# Nanobody substitutions at the surface of 7,8-dihydroneopterin aldolase

Target, 7,8-dihydroneopterin aldolase from Legionellales: MDTLSIHQLKLMTLIGINPDERINPQMLTMDIVMQYDASHAIHSDDINHAINYANVTSAIEQLTQTTHFNLIEALAERTCELLLTKFPIGSITLTINKQPVDMPNIDHVSIAITRTCSVPIL

Starting nanobody: QVQLQESGGGLVQAGGSLRLSCAASGRNFVVAEMGWFRQAPGKEREFVTAIRFSRGTTNYADSVKGRFTISRDNAKNTAYLQMNSLKPEDTAVYYCAGLILDLSSIEPDEIYWGQGTQVTVSS

Predicted starting complex, target first:
């Protein structure tokens, strides 16, 4: 298994439960660590057999533009589900950082989750 | 709203071949899997084959292994079923099924069904 990582992906989205947070976008950052089998891409030198990080970031941006979440935990879960569905990824560790409103003594809060590819359902 | 459009059925003599297609169309979706189920008159709908779009891994019912081949084109959100060495017992309505992630919803993946395509294999 090989690792492709995206570090500090910046996203503007509605996030949080406070009334102001429901209407004012906030910046989040994501770290995305993807484990996959790169052997087929390496031998073919074909992007269609690799994970294209530009397509990963575009998919995440599309998700945050079409659906807004209250909790960073929910955003993290749905992001992992999306990436495992769209890309040939074996395992993802996703970290989301958010600066909490109304908590001046905290720089960031974070959620980090790890998810693995699920068995096909059909 | 996502829709599955099927094509490619028809009448063929035993030993013949047919190719089915199923295309997903709509906005803000990702295809996780596509496959076919079939239903013969008086029988329950049964699994035929499926393919995972991300990896291309396949699953086949025992009754069709070696004769049917499923493939997909990720860019077109389309699956194809090549049916070779057809037998009269393959006669059925074939339904495309898609496991599709709707990006505009927080709900889990849903199974979408095509309209059905008649396949008739004569002796």
């Amino acid at each position: 298994m090989d690792t492709l990582s995206i570090h500090q992906l910046k996203l503007m989205t509605l996030i949080g439960i406070n009334p102001d947070e429901r209407i004012n976008p906030q910046m989040l950052t994501m770290d995305i660590v993807m484990q996959y089998d790169a052997s087929h891409a390496i031998h073919s030198d074909d992007i269609n057999h690799a994970i294209n990080y530009a397509n990963v970031t575009s998919a995440i941006e599309q998700l945050t533009q079409t659906t807004h979440f209250n909790l960073i935990e929910a955003l993290a879960e749905r992001t992992c589900e999306l990436l495992l569905t769209k890309f040939p990824i074996g395992s993802i560790t996703l970290t989301i950082n958010k600066q909490p409103v109304d908590m001046p003594n905290i720089d960031h809060v974070s959620i980090a989750i790890t998810r693995t590819c699920s068995v096909p359902i059909l | 709203q996502v829709q599955l459009q099927e094509s490619g059925g028809g009448l063929v003599q035993a030993g013949g071949s047919l190719r089915l297609s199923c295309a997903a169309s709509g906005r803000n979706f990702v295809v996780a899997e596509m496959g076919w189920f079939r239903q013969a008159p008086g029988k329950e709908r049964e699994f035929v084959t499926a393919i995972r779009f991300s990896r291309g891994t396949t699953n086949y019912a025992d009754s069709v292994k070696g004769r049917f081949t499923i493939s997909r084109d990720n860019a077109k959100n389309t699956a194809y079923l090549q049916m070779n060495s057809l037998k009269p017992e393959d006669t059925a309505v074939y339904y495309c099924a898609g496991l599709i992630l709707d990006l505009s919803s927080i709900e889990p993946d849903e199974i979408y069904w095509g309209q059905g395509t008649q396949v008739t294999v004569s002796s």

The site combines a helical face of the target, including Q62, T66, R78, E81, L82 and T85, with the F87–I89 loop and the C-terminal tail, V119–L122. Residues are numbered sequentially along each chain, without an antibody scheme. Every structure and binding verdict here comes from calculation, not experiment. Each mutant is built from and compared with the incumbent, the best design so far, and all substitutions are in the binder.

## The target's F87–I89 loop and helical face

R55V, in CDR2, leaves predicted binding about unchanged. Valine keeps arginine's packing against target P88 but loses its hydrogen bond to the I89 backbone, which suggests that this bond is dispensable. The starting design remains the incumbent.

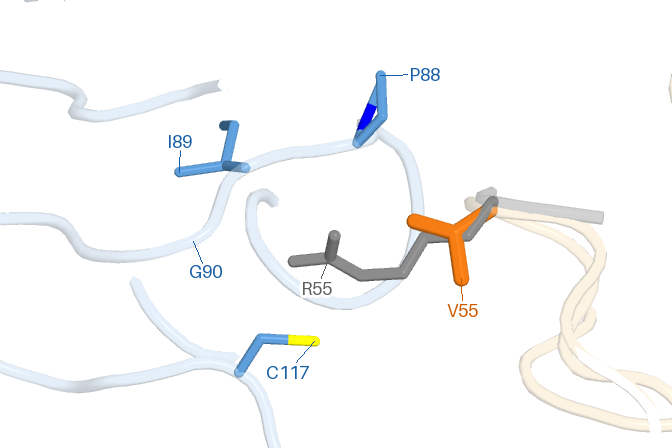
R55V beside target P88, I89 and G90, with the old side chain gray, the new one orange and target residues blue. Throughout, dashed lines are the polar contacts of just the one model drawn; the text counts only contacts that most of the models share.

S54F in CDR2, with L101V, S104R and S105D in CDR3, is predicted to bind far worse. In the incumbent, binder S54 rests on target F87, and binder L101 nestles among target R78, E81, L82 and T85. Binder S104 is peripheral, while the S105 backbone hydrogen-bonds to target R78. The mutant cannot be placed reliably, so its contacts are unknown.

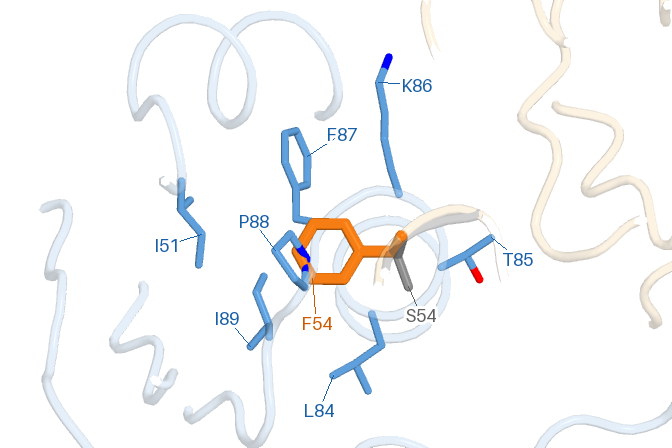
S54F laid onto the earlier design's pose, near target K86, F87 and P88.

The pair L101I and S105D is strongly disfavored by the calculation, and no dependable pose emerges. Isoleucine branches closer to the backbone than leucine and may fit the helical face poorly. Aspartate might seem to suit target R78, but the existing bond uses the binder's backbone and needs no charge. Either substitution could be responsible.

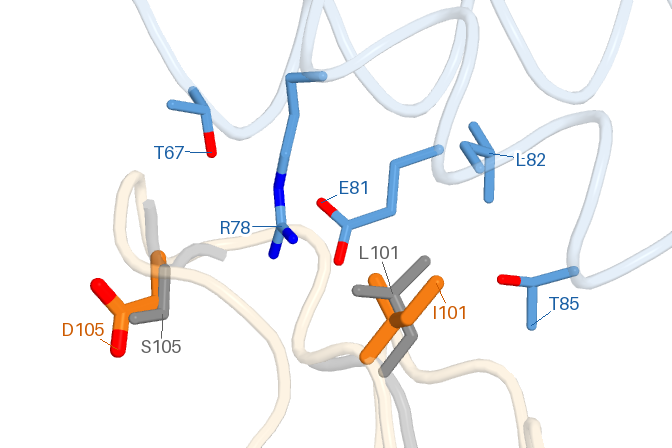
L101I and S105D with target R78, E81, L82 and T85.

Together, A32I in CDR1 and L101F, S105R and I106L in CDR3 are predicted to diminish binding sharply. Binder A32 and I106 only graze the target beforehand, and the mutant's placement is uncertain. Phenylalanine may crowd the space leucine fills, and the new arginine may repel target R78.

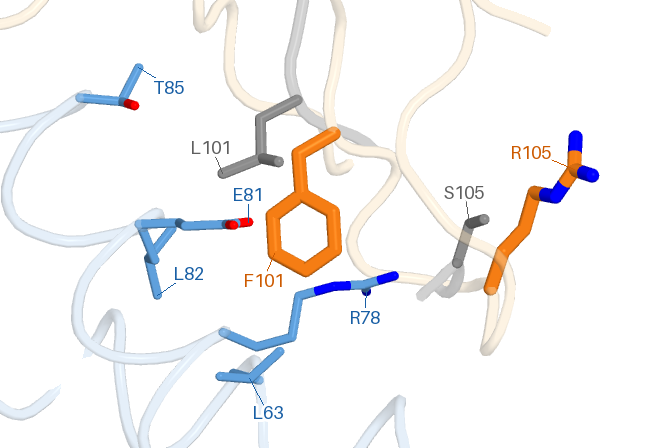
L101F and S105R with target L63, R78, E81, L82 and T85.

## The target's tail and the CDR3 contacts

E33V in CDR1 with S104N in CDR3 gives a poorer predicted binder. Valine still lies against target P120 and L122 but cannot make glutamate's hydrogen bonds to the backbone of I121 and L122. Binder N104 finds no lasting partner. Binder F37, A50 and R52 gain packing on or near the tail, while the N28 and R55 hydrogen bonds and the L99 packing disappear. A polar group at position 33 may therefore matter, though this pair does not isolate it.

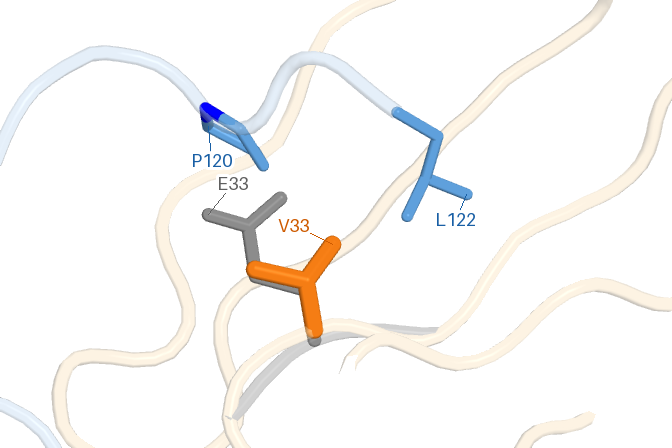
E33V near target P120 and L122, with the old binder laid onto the new pose.

The mutant carrying V31G and L99G is predicted to bind much worse. Glycine removes both the CDR1 side chain that brushes target T85 and the CDR3 side chain that leans on target I121. No trustworthy complex results, perhaps because packing is lost and both loops become more flexible.

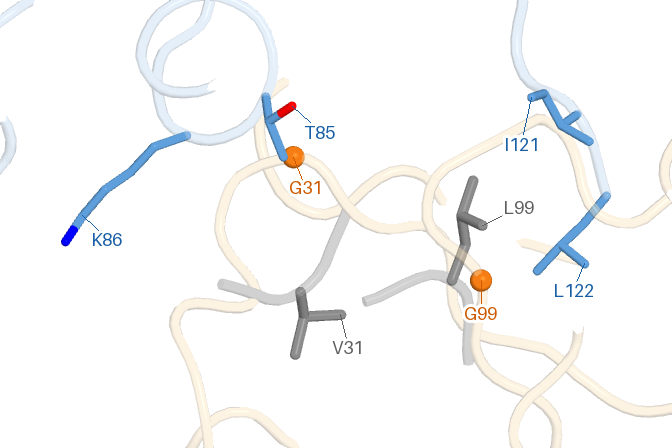
V31G and L99G laid onto the earlier design's pose, with target T85, K86, I121 and L122.

Combining L101I with S105Q is heavily disfavored by the calculation, again without a reliable pose. Glutamine is neutral, so negative charge at position 105 cannot explain both L101I results. Suspicion falls on the fit of isoleucine against target L82 and T85, although both mutants also give up the small serine.

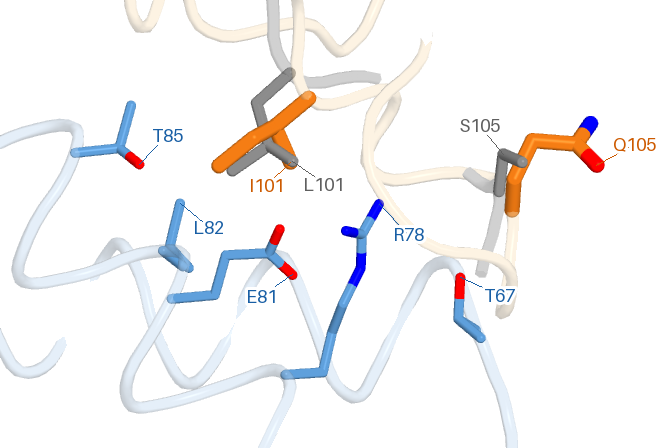
L101I and S105Q with target T67, R78, E81, L82 and T85.

## Around CDR2 and CDR1

S54M alone is predicted to bind worse. Where serine meets only target F87, methionine spreads across K86, F87 and P88, and binder L103 gains contact with target L82. The added packing does not explain the outcome. Confining a long, flexible side chain may cost more than it returns.

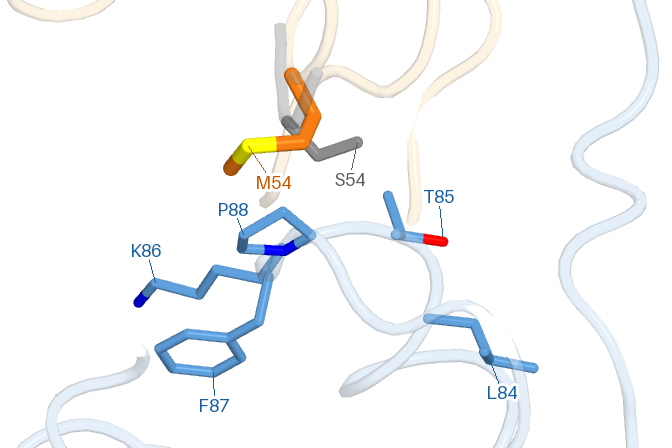
S54M beside target K86, F87 and P88.

E33Y, S54T, L101Y and D102I make a far poorer predicted binder, with no settled placement. Bulky tyrosines replace both the glutamate that bonds to the target's tail and the leucine on its helical face. Branched side chains also arrive beside target F87 and at binder position 102, whose backbone bonds to target R78. Crowding is plausible, but the effects cannot be separated.

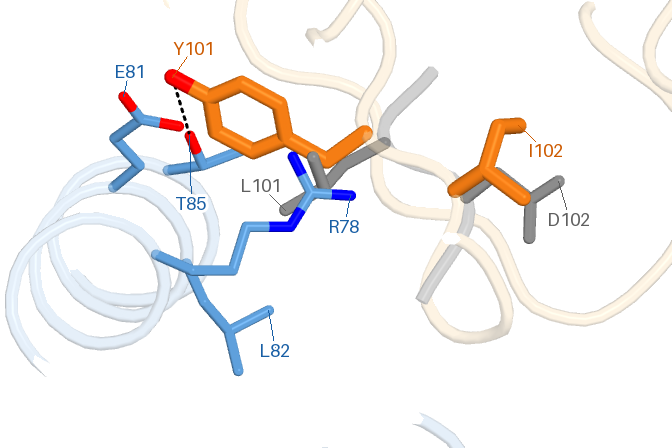
L101Y and D102I with target R78, E81, L82 and T85.

N28Q with S54G is predicted to diminish binding greatly. In CDR1, asparagine hydrogen-bonds to target Q62 and sits against T66, whereas the longer glutamine only skims T66. Glycine trades packing on target F87 for a backbone-to-backbone bond with T85. Binder R52 and R55 gain packing, but the bonds from binder R55 to target I89 and from binder E107 to target R78 are lost. The new contacts apparently do not compensate.

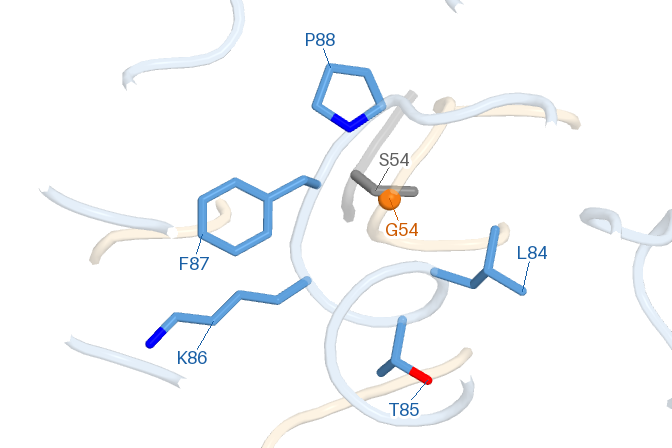
S54G beside target T85, K86 and F87.

V31I, in CDR1, is predicted to bind better and becomes the incumbent. Isoleucine, like valine, hardly reaches target T85. The difference appears at binder R52, which gains a hydrogen bond to the target S118 backbone and packing against P120. The larger side chain may act indirectly, by adjusting how the binder's loops sit.

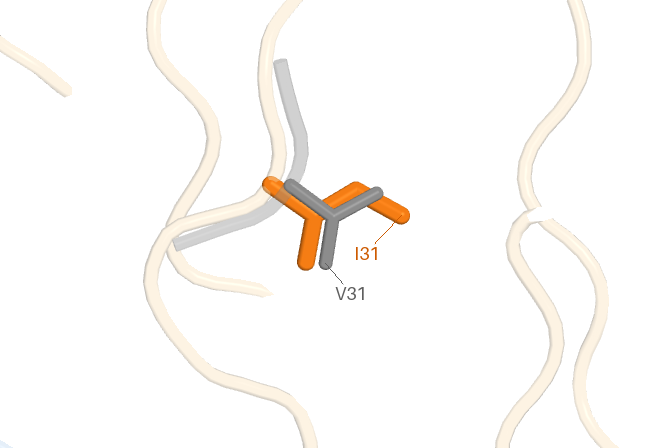
V31I, with no target residue close enough to be drawn.

Adding A32H and L103T yields a much poorer predicted binder that cannot be positioned with confidence. In the incumbent, binder L103 lies against target Q62 and hydrogen-bonds through its backbone to target T67. Threonine may be too short to keep that packing, or histidine too large for alanine's place near target T85.

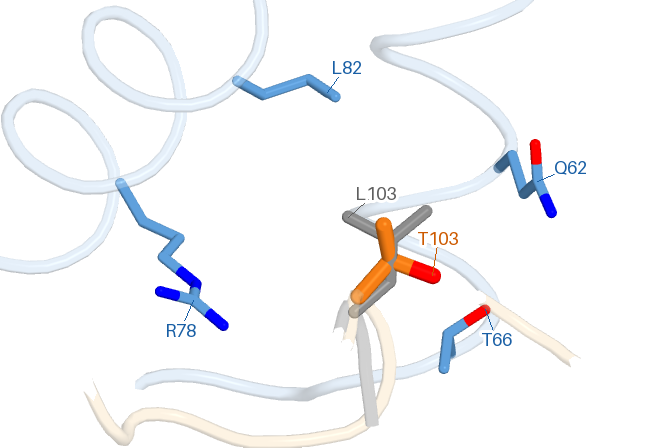
L103T laid onto the earlier design's pose, with target Q62, T66, R78 and L82.

## The rim at target E81 and the contacts around L122

P108G with D109P, in CDR3, is favored by the calculation, and both substitutions join V31I in the incumbent. Binder D109 holds a negative charge close to target E81, while proline is neutral and makes only glancing contact. Position 108 stays at the fringe of target R78 and E81, and framework F47 loses its contact with target L122. Relief of repulsion is a likely explanation, although moving the proline may also reshape the loop.

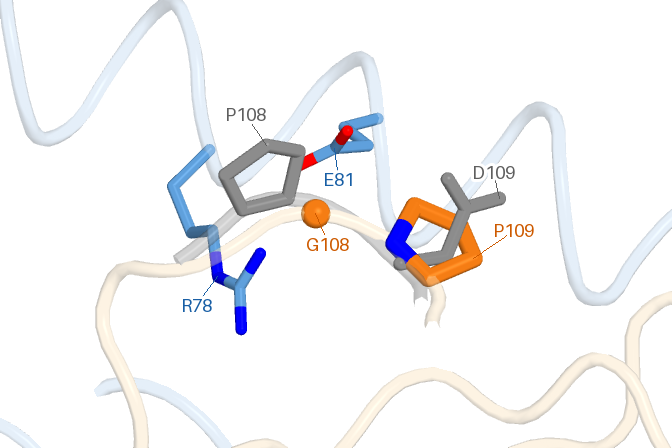
P108G and D109P near target R78 and E81.

The combination of R52L, L99A, L101A and E107T is predicted to bind far worse. In the current incumbent, binder R52 hydrogen-bonds to the target V119 backbone, which a leucine side chain cannot do. The alanines cut back the side chains covering target L122 and the helical face, and threonine may disturb the backbone bond from position 107 to target R78. Without a credible pose, these remain inferences.

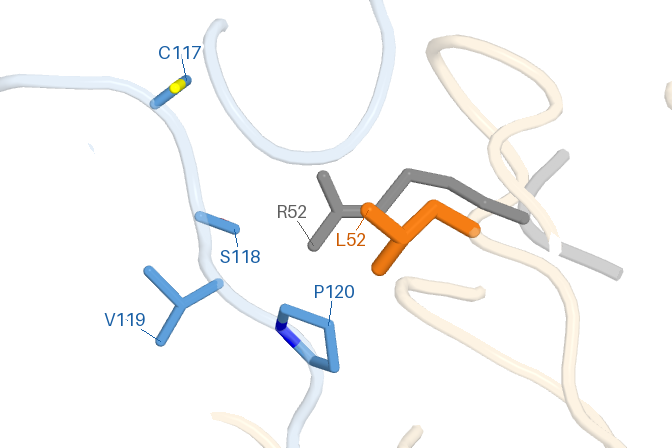
R52L beside target C117, S118, V119 and P120.

E33D, A50T, I106T and E110Q are together predicted to boost binding, and all are carried forward. The shorter aspartate keeps its packing on target L122 and its bond to that residue's backbone, but gives up the bond to I121. In CDR2, threonine 50 settles against target L122, which alanine scarcely reaches, and binder S54 gains contact with target P88. Binder T106 stays marginal near target R78, and position 110 has no steady partner before or after. A closer fit around L122 may explain the gain, but no substitution is tested alone.

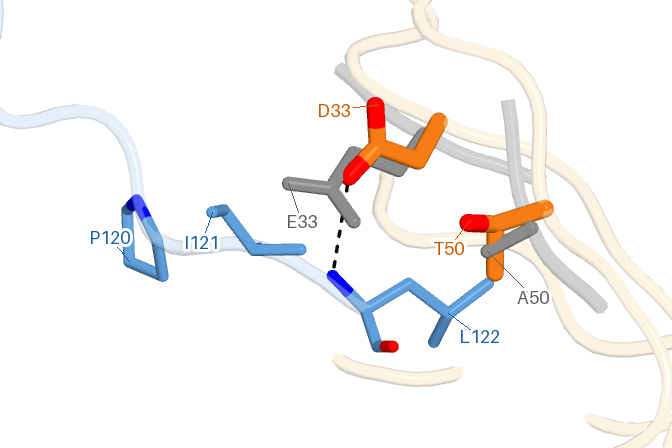
E33D and A50T with target P120, I121 and L122.

N28T, T50A, T106S and G108P are strongly disfavored by the calculation. Binder T28 loses asparagine's hydrogen bonds to target Q62 and T66. Alanine 50 still contacts target L122, and positions 106 and 108 remain peripheral. Binder D33 and R52 lose their bonds to the tail's backbone, while R52, L103 and P109 find new packing. Lost hydrogen bonds at both ends of the site plausibly outweigh that packing.

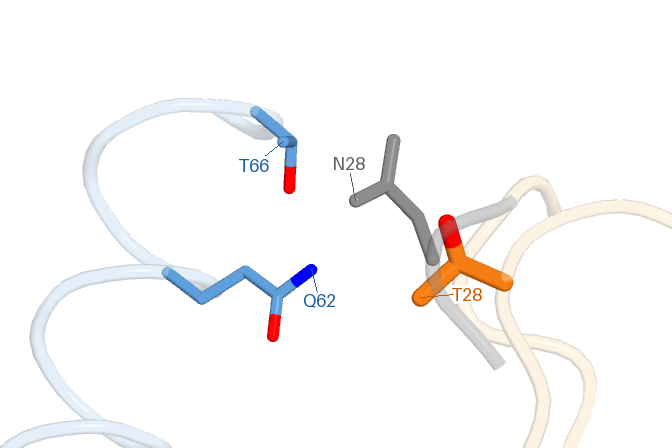
N28T beside target Q62 and T66.

## The whole interface

The best design carries V31I, E33D, A50T, I106T, P108G, D109P and E110Q. It is predicted to bind far better than the start, and its interface is modelled with confidence.

Final nanobody: QVQLQESGGGLVQAGGSLRLSCAASGRNFVIADMGWFRQAPGKEREFVTTIRFSRGTTNYADSVKGRFTISRDNAKNTAYLQMNSLKPEDTAVYYCAGLILDLSSTEGPQIYWGQGTQVTVSS

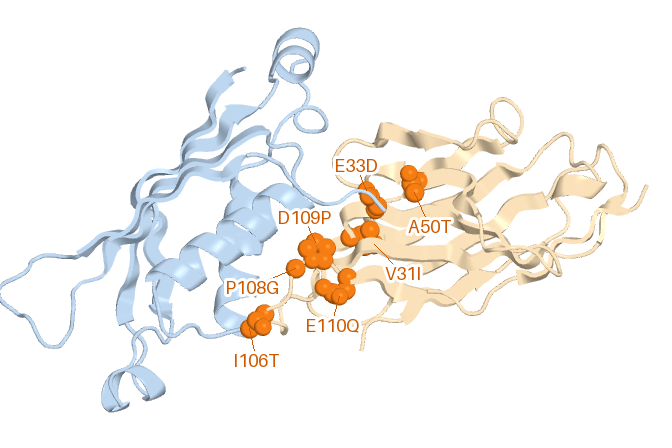
The final complex, with the target pale blue, the binder pale orange and side chains that differ from the start as orange spheres.

On the helical face, the predictions favor keeping leucines at binder positions 101 and 103, with a CDR3 backbone that hydrogen-bonds to target R78 through positions 102, 105 and 107. Every mutant replacing L101 is a far poorer predicted binder, though each carries other substitutions. The favored designs also keep binder N28 for bonding to target Q62 and T66, and binder V30 against target T85 and K86.

At the target's tail, the predictions favor an acidic side chain at binder position 33 and arginine at 52 to engage the backbone, with binder T50, A97, L99 and I111 surrounding target L122. They prefer isoleucine to valine at 31 and serine to methionine at 54, while 55 accepts arginine or valine. They argue against a negative charge beside target E81, against trimming the CDR3 leucines, and against accepting extra packing at the expense of the hydrogen bonds from binder positions 28 and 33.